A phenylalanine on a β-strand, with helices alongside, marks the binding site on this TfoX/Sxy family protein from Actinomycetes. The starting design against it was a 71-residue minibinder. Nothing was tested at the bench: every structure and every effect on binding here came from a model.

Target: MFGGRSFLVNEKMVASARQAGNLLVRVDAARHKELVRRPGAGAAQMGAGCTMGAGWIEVARGAIDDDESLSAWVAVAMEFNRAATGHRP

Starting binder: RPPVRVESNRPPSEYLLRRVDAVLILLLAAERPGEDPLERVRVFDNGVELPLTVRDGVYRVGDDSFRIVPQ

A model of the two together, with the target as the first chain:
């Protein structure tokens, strides 16, 4: 349990807003290495030093203080969610 | 596109809760026309589902309520 608020779209988690202000997002695992290089991004942890694996990215709150950066990360997560759940237009 | 303005029952000093509301608002705004976003978006707080409802333009989730203000 990560402490915070999780958002599901079409029964699949898109993002989790943690109490400390960091954002956990679920993205295409094929894009993981690219996306973790973005400012404030890193591999998401399960605690005790274990990672959640490819496609799970934690974004530091300082990198999403502005609405544009937050919106971009949510859009990337929603792009994967739509493709994975078959709701792509 | 300009940011969506929000009126909330939370004081402005609750920064972390405001970021949580912003994610939800972005998800609600991103849903396709003709689809009910309340049927597709579910919110969980520490693993416990919070009902998400809307009435007269006011969204309610847990103890939070907010209105998305037209610009």
């Amino acid at each position: 349990m990560f402490g915070g608020r999780s958002f599901l779209v079409n029964e699949k988690m898109v993002a989790s807003a943690r109490q400390a202000g960091n954002l956990l997002v679920r993205v295409d695992a094929a894009r993981h290495k690219e996306l973790v290089r973005r400012p404030g991004a890193g591999a998401a942890q399960m605690g005790a030093g274990c990672t959640m694996g490819a496609g799970w990215i934690e974004v530091a709150r300082g990198a999403i203080d502005d609405d544009e950066s937050l919106s971009a990360w949510v859009a990337v997560a929603m792009e994967f969610n739509r493709a994975a759940t078959g709701h792509r237009p | 596109r300009p940011p969506v303005r929000v009126e909330s029952n939370r004081p402005p000093s609750e920064y972390l809760l405001r970021r949580v509301d912003a994610v939800l608002i972005l998800l609600l705004a991103a849903e396709r026309p003709g689809e009910d976003p309340l049927e597709r978006v579910r919110v969980f707080d520490n693993g416990v589902e919070l009902p998400l409802t809307v009435r007269d333009g006011v969204y309610r989730v847990g103890d939070d309520s907010f209105r998305i203000v037209p610009q």

The binder's first helix lay across that phenylalanine, F7, and the target's L70, V74 and M78. Its second strand paired with the target's strand at S6 and L8, while binder D45 and D64 formed salt bridges with target R5. Each mutant was made from the baseline, the best design up to that point, and compared with it. All edits were to the binder.

The first mutant combined L24I and L27E in the first helix and was predicted to bind more tightly. I24 kept the leucine's contact with target F7 and added M78. E27 gave up F7 and M78 for a salt bridge with target R82, which suggested that an acid suited this edge of the hydrophobic patch. Either edit could have supplied the gain, and both entered the baseline.

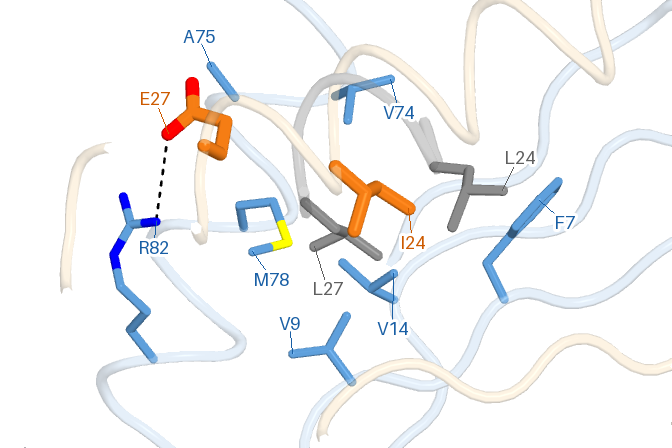
L24I and L27E near target F7, M78 and R82, with old side chains gray, new ones orange and target residues blue. Only one of the repeated predictions is pictured each time, with dashes for its possible hydrogen bonds; the discussion ignores those that don't recur across predictions.

With L16K and L17I, earlier in that helix, the binder was far less likely to bind, by the model. L16 had nestled among target A17, G21, I64 and L70, and L17 had touched R5 and A17. The mutant could not be placed reliably. A charge in that nonpolar niche was a plausible cause, though lysine was never tried alone.

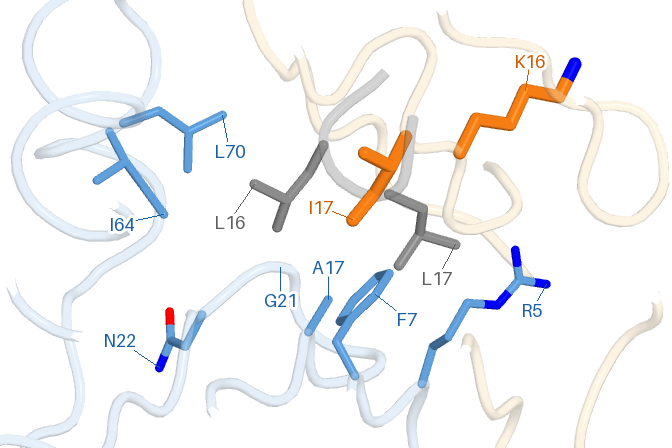
L16K and L17I overlaid on the baseline pose, near target R5, A17, G21, I64 and L70.

The calculation disfavored P3A with I24L. In the opening loop, alanine lost the proline's contact with target D67. L24 touched target V14 and V74 as well as F7 and M78, but binder L28 lost M78. The leucine's wider reach did not make the pair an improvement.

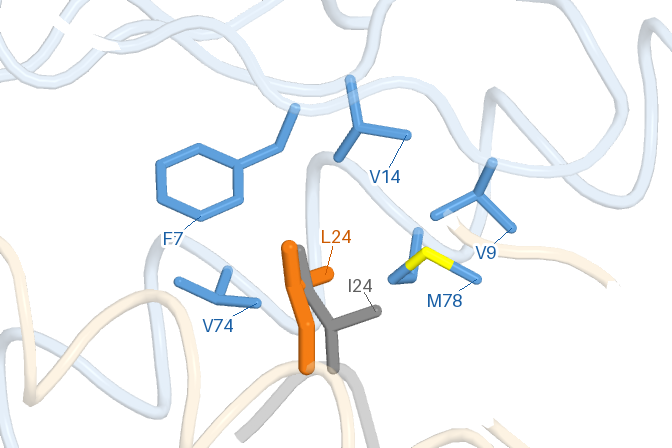
I24L among target F7, V9, V14, V74 and M78.

Pairing P12D with I24L also led to weaker predicted binding. Neither proline nor aspartate at 12, in the first helix, held any lasting contact with the target. L24 touched target F7, V9 and M78, and binder L28 again lost M78. The repetition hinted that isoleucine's shape fitted better, although a second edit accompanied the leucine both times.

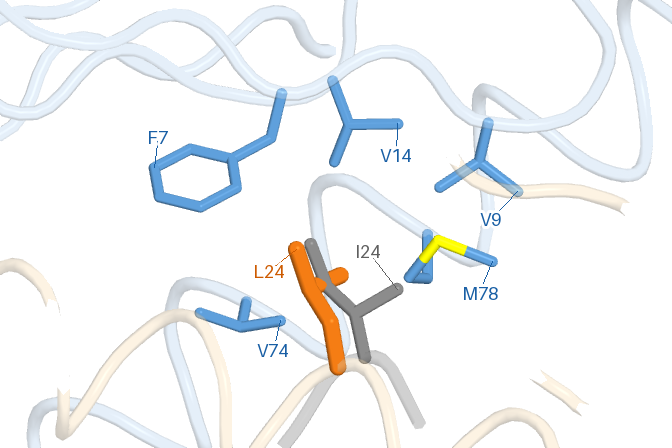
I24L beside target F7, V9 and M78.

R42L, alone in the second strand, made the binder much less likely to bind, by the model. R42 had formed a backbone hydrogen bond with target L8 and a salt bridge with E11. With leucine, no dependable pose emerged. A nonpolar side chain was probably a poor neighbor for E11, and it could not replace the charge pairing.

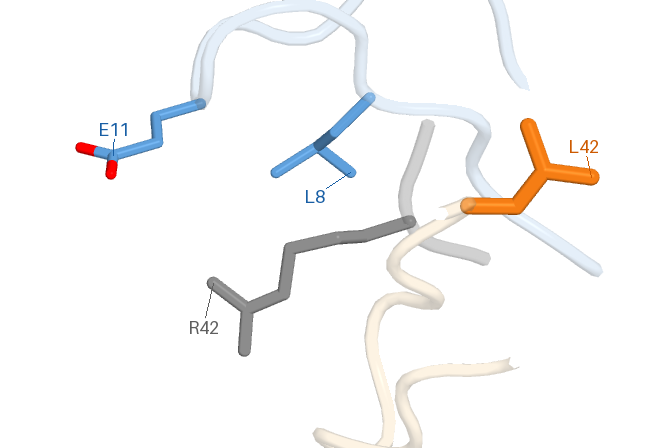
R42L next to target L8 and E11.

The mutant carrying R40I and V61I was predicted to bind more weakly. R40, in the loop before the second strand, had hydrogen-bonded to target N10, including backbone to backbone. V61, in the fourth strand, had only grazed target R5. Neither isoleucine kept a contact, and the binder adopted a different pose, perhaps because it had lost its link to N10.

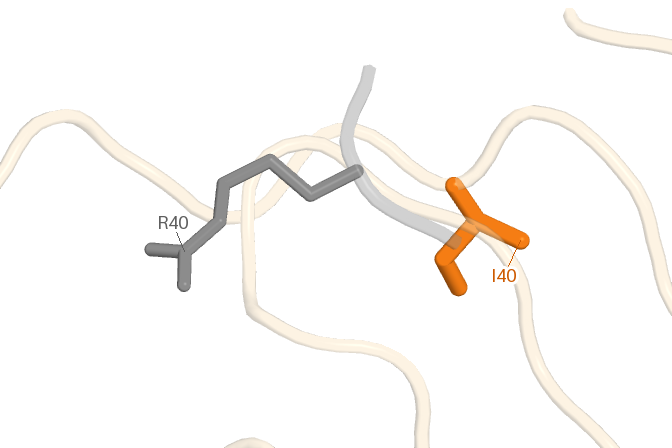
R40I with the old binder overlaid on the new pose, and no target residue near enough to draw.

V20M with R40T was disfavored by the calculation. In the first helix, V20 had touched target F7 and V74, whereas the longer methionine reached F7, A17, L23 and L70. T40 kept the backbone bond to target N10 but lost arginine's additional hydrogen bond, and binder I24 lost target M78. Crowding at 20 or weaker polar contact at 40 could each have been responsible.

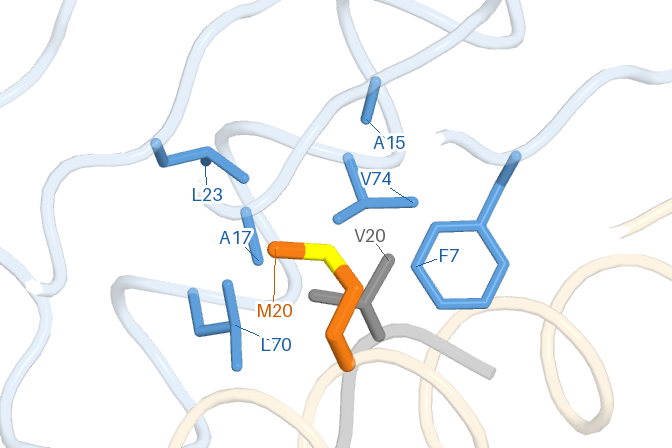
V20M among target F7, A17, L23, L70 and V74.

P12A left predicted binding about the same, and the baseline stood. Neither residue engaged the target. This tolerance cast more suspicion on I24L in the earlier P12D mutant, though aspartate need not have behaved like alanine.

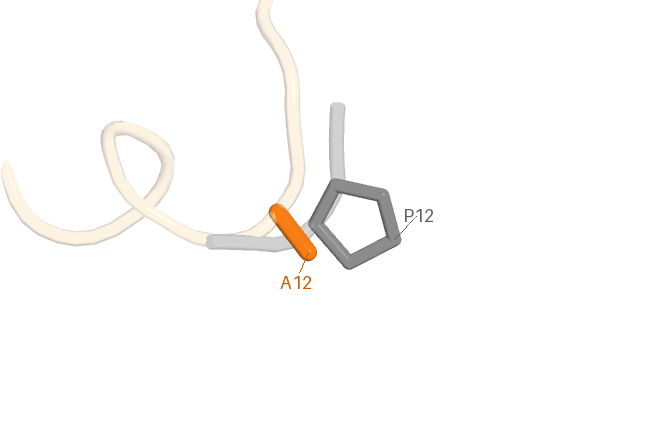
P12A, with no target residue close enough to show.

Together, V4Y and I24A made binding less likely, by the model. In the opening loop, V4 had brushed target D67 and S71, and tyrosine gained a hydrogen bond to S71. A24 still touched target F7 but no longer M78. The small side chain may have left the patch underfilled, though binder R1 and P3 also lost contacts.

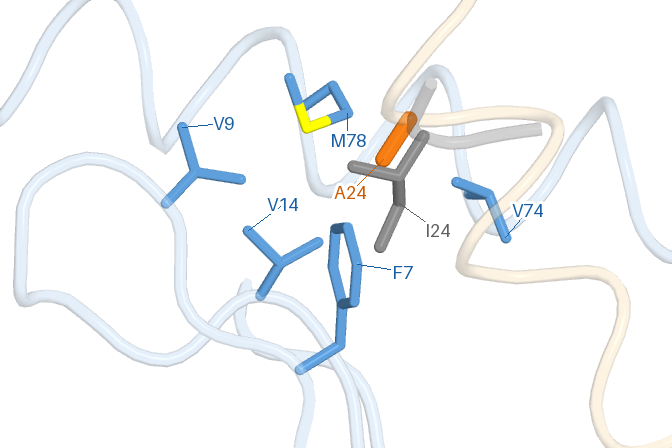
A close view of I24A with target F7, V74 and M78.

R42S with D64Q was predicted to bind more weakly. S42 preserved the backbone bond to target L8 without the salt bridge to E11. In the fifth strand, Q64 made only glancing contact with target R5, where aspartate had formed a salt bridge. Lost charge pairing was the likely cost, though its division between the edits was unknown.

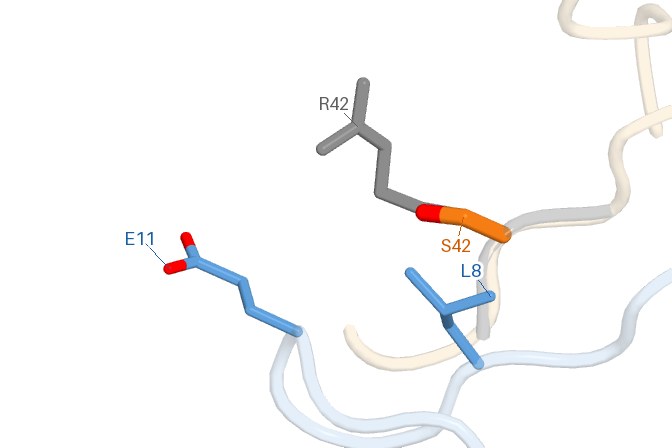
R42S beside target L8 and E11.

The single edit D21L, in the first helix, was predicted to bind more tightly and joined the baseline. Both aspartate and leucine lay against target F7, so the difference was probably chemical: an aromatic face generally suits a hydrocarbon neighbor better than a carboxylate that must shed water. Binder L17 also gained contact with F7.

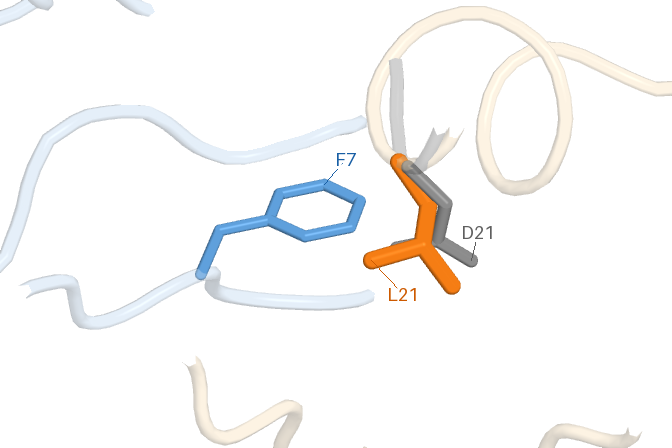
D21L against target F7.

N46D, in the loop after the second strand, made little difference to the calculation and was not kept. Aspartate retained the backbone bond with target G4 but lost asparagine's contacts with G3, including a hydrogen bond. Those contacts appeared dispensable, at least with a side chain of similar shape.

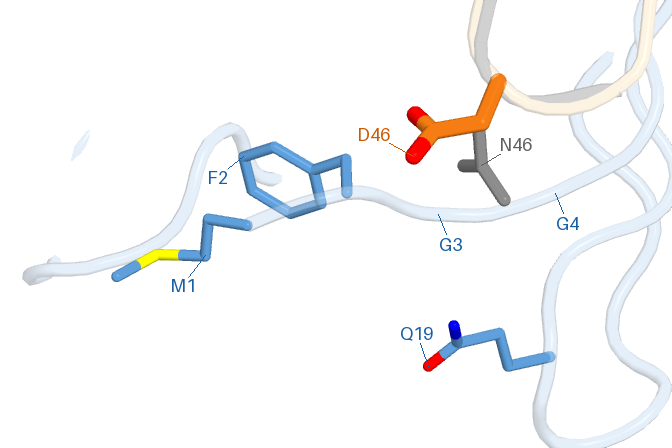
N46D near target M1, G3 and G4.

The calculation favored E14R with L17Q, both in the first helix, and the pair was carried forward. Q17 stayed against target R5 and exchanged F7 for A17, while binder V43 gained contact with R5. A polar amide may have suited the arginine's surroundings. Yet R14 brought a like charge near R5, where E14 had made no lasting contact, so the contacts did not fully explain the gain.

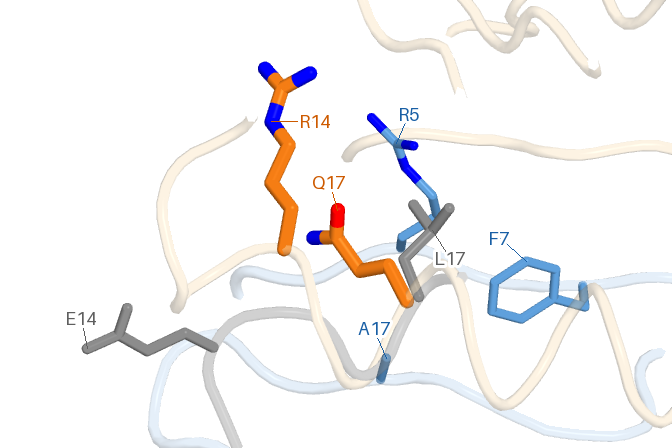
E14R and L17Q around target R5, F7 and A17.

E27W with V61D was predicted to bind far more weakly. Tryptophan touched target A75, M78, E79 and R82 but forfeited the salt bridge to R82. D61 turned valine's slight contact with target R5 into a salt bridge and a backbone hydrogen bond. Despite these additions, the bulky ring or the new charge in the binder's fourth strand may have been hard to accommodate.

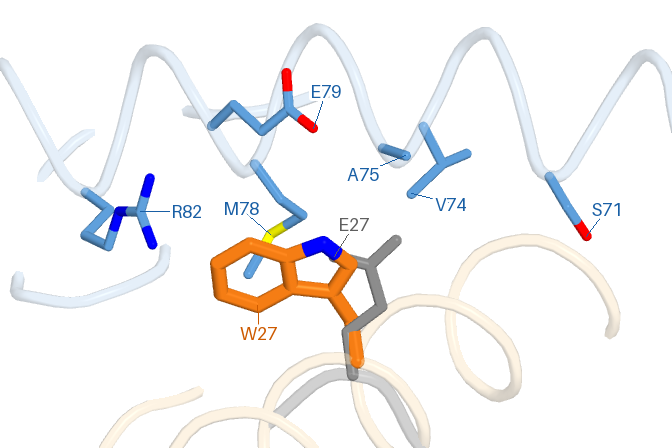
E27W alongside target A75, M78, E79 and R82.

V23I, in the first helix, was about as likely to bind as the baseline, by the model. Isoleucine added target L70 to valine's contacts with S71 and V74. There seemed to be room for the extra carbon but no clear benefit, so valine stayed.

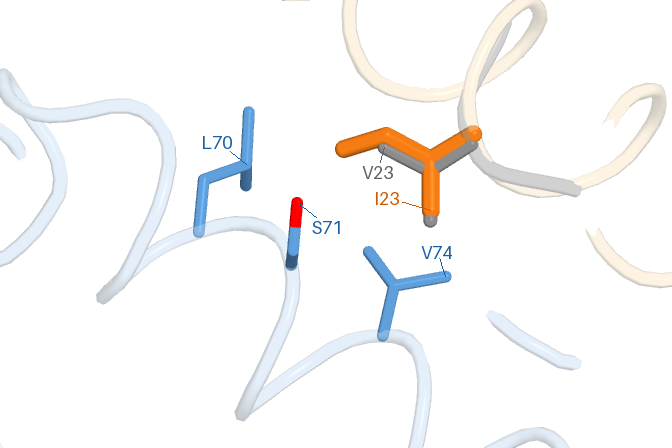
V23I facing target L70, S71 and V74.

N46S was strongly disfavored by the calculation. Serine had a backbone bond with target G4 in place of asparagine's hydrogen bond to G3. The pose shifted, and binder L16 lost target A17, G21 and I64. Since aspartate had also lost G3 without penalty, that bond alone could not explain the drop. The loop may have needed the shape that asparagine and aspartate share.

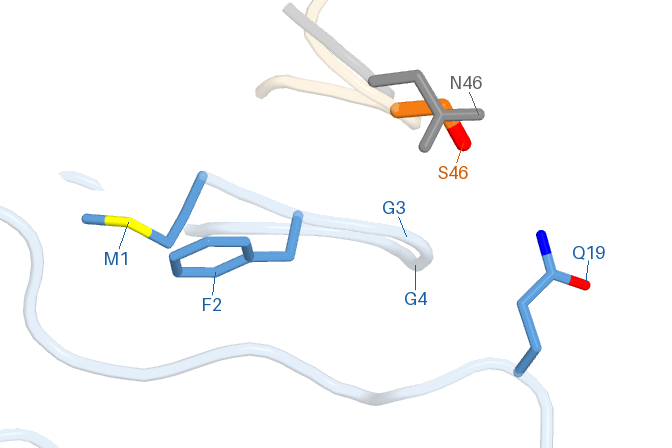
N46S near target M1, G3 and G4.

Next door in the loop, G47F left the prediction essentially level and was not adopted. Phenylalanine reached target M1, whereas glycine had made no regular contact. Touching a probably mobile chain end seemed to be worth little.

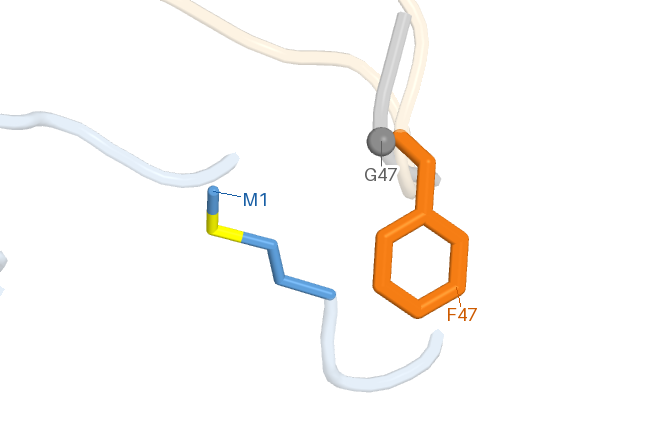
G47F beside target M1.

R1E, at the binder's N-terminus, was predicted to bind about as tightly as the baseline and was set aside. Arginine had only skimmed target E68, and glutamate made no persistent contact, so the charge there appeared unimportant.

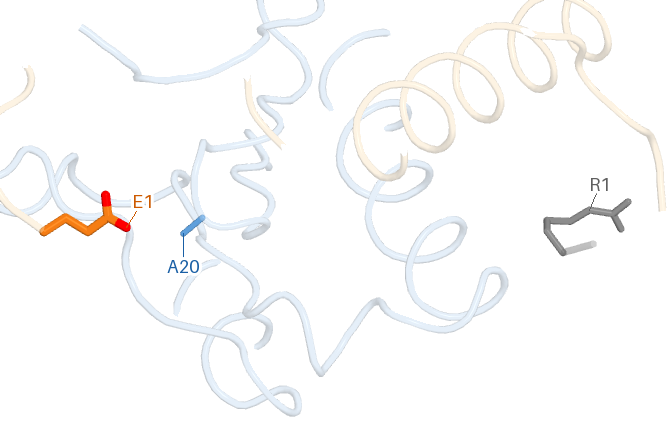
R1E with the old binder overlaid on the new pose, near target A20.

The best design overall carried E14R, L17Q, D21L, L24I and L27E. It was predicted to bind far more tightly than the start, and its interface was modelled with confidence.

Final binder: RPPVRVESNRPPSRYLQRRVLAVIILELAAERPGEDPLERVRVFDNGVELPLTVRDGVYRVGDDSFRIVPQ

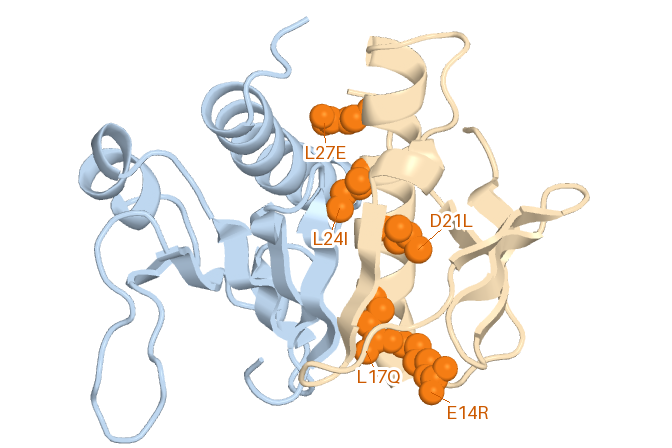
The final complex, with the target pale blue, the binder pale orange and side chains changed from the start as orange spheres.

For this target, the predictions favored a hydrophobic helix face over F7 and M78, built from binder V20, L21, I24 and L28, with L16 in the niche by target I64 and L70. Leucine at 21 was the one gain traced to a single edit. The preferences for valine at 20, isoleucine at 24 and leucine at 16 rested on paired edits.

Around that face, the favored design matched charges: binder E27 with target R82, R42 with E11, R19 with D67, and D45 with R5. It also kept backbone pairing through binder R40, R42 and F44, and position 46 accepted asparagine or aspartate. The clearest edits to avoid were R42L and N46S, along with the pairs L16K with L17I and E27W with V61D. Extra contacts at 23 and 47 earned nothing clear, so the calculation appeared to reward matching chemistry more than added bulk.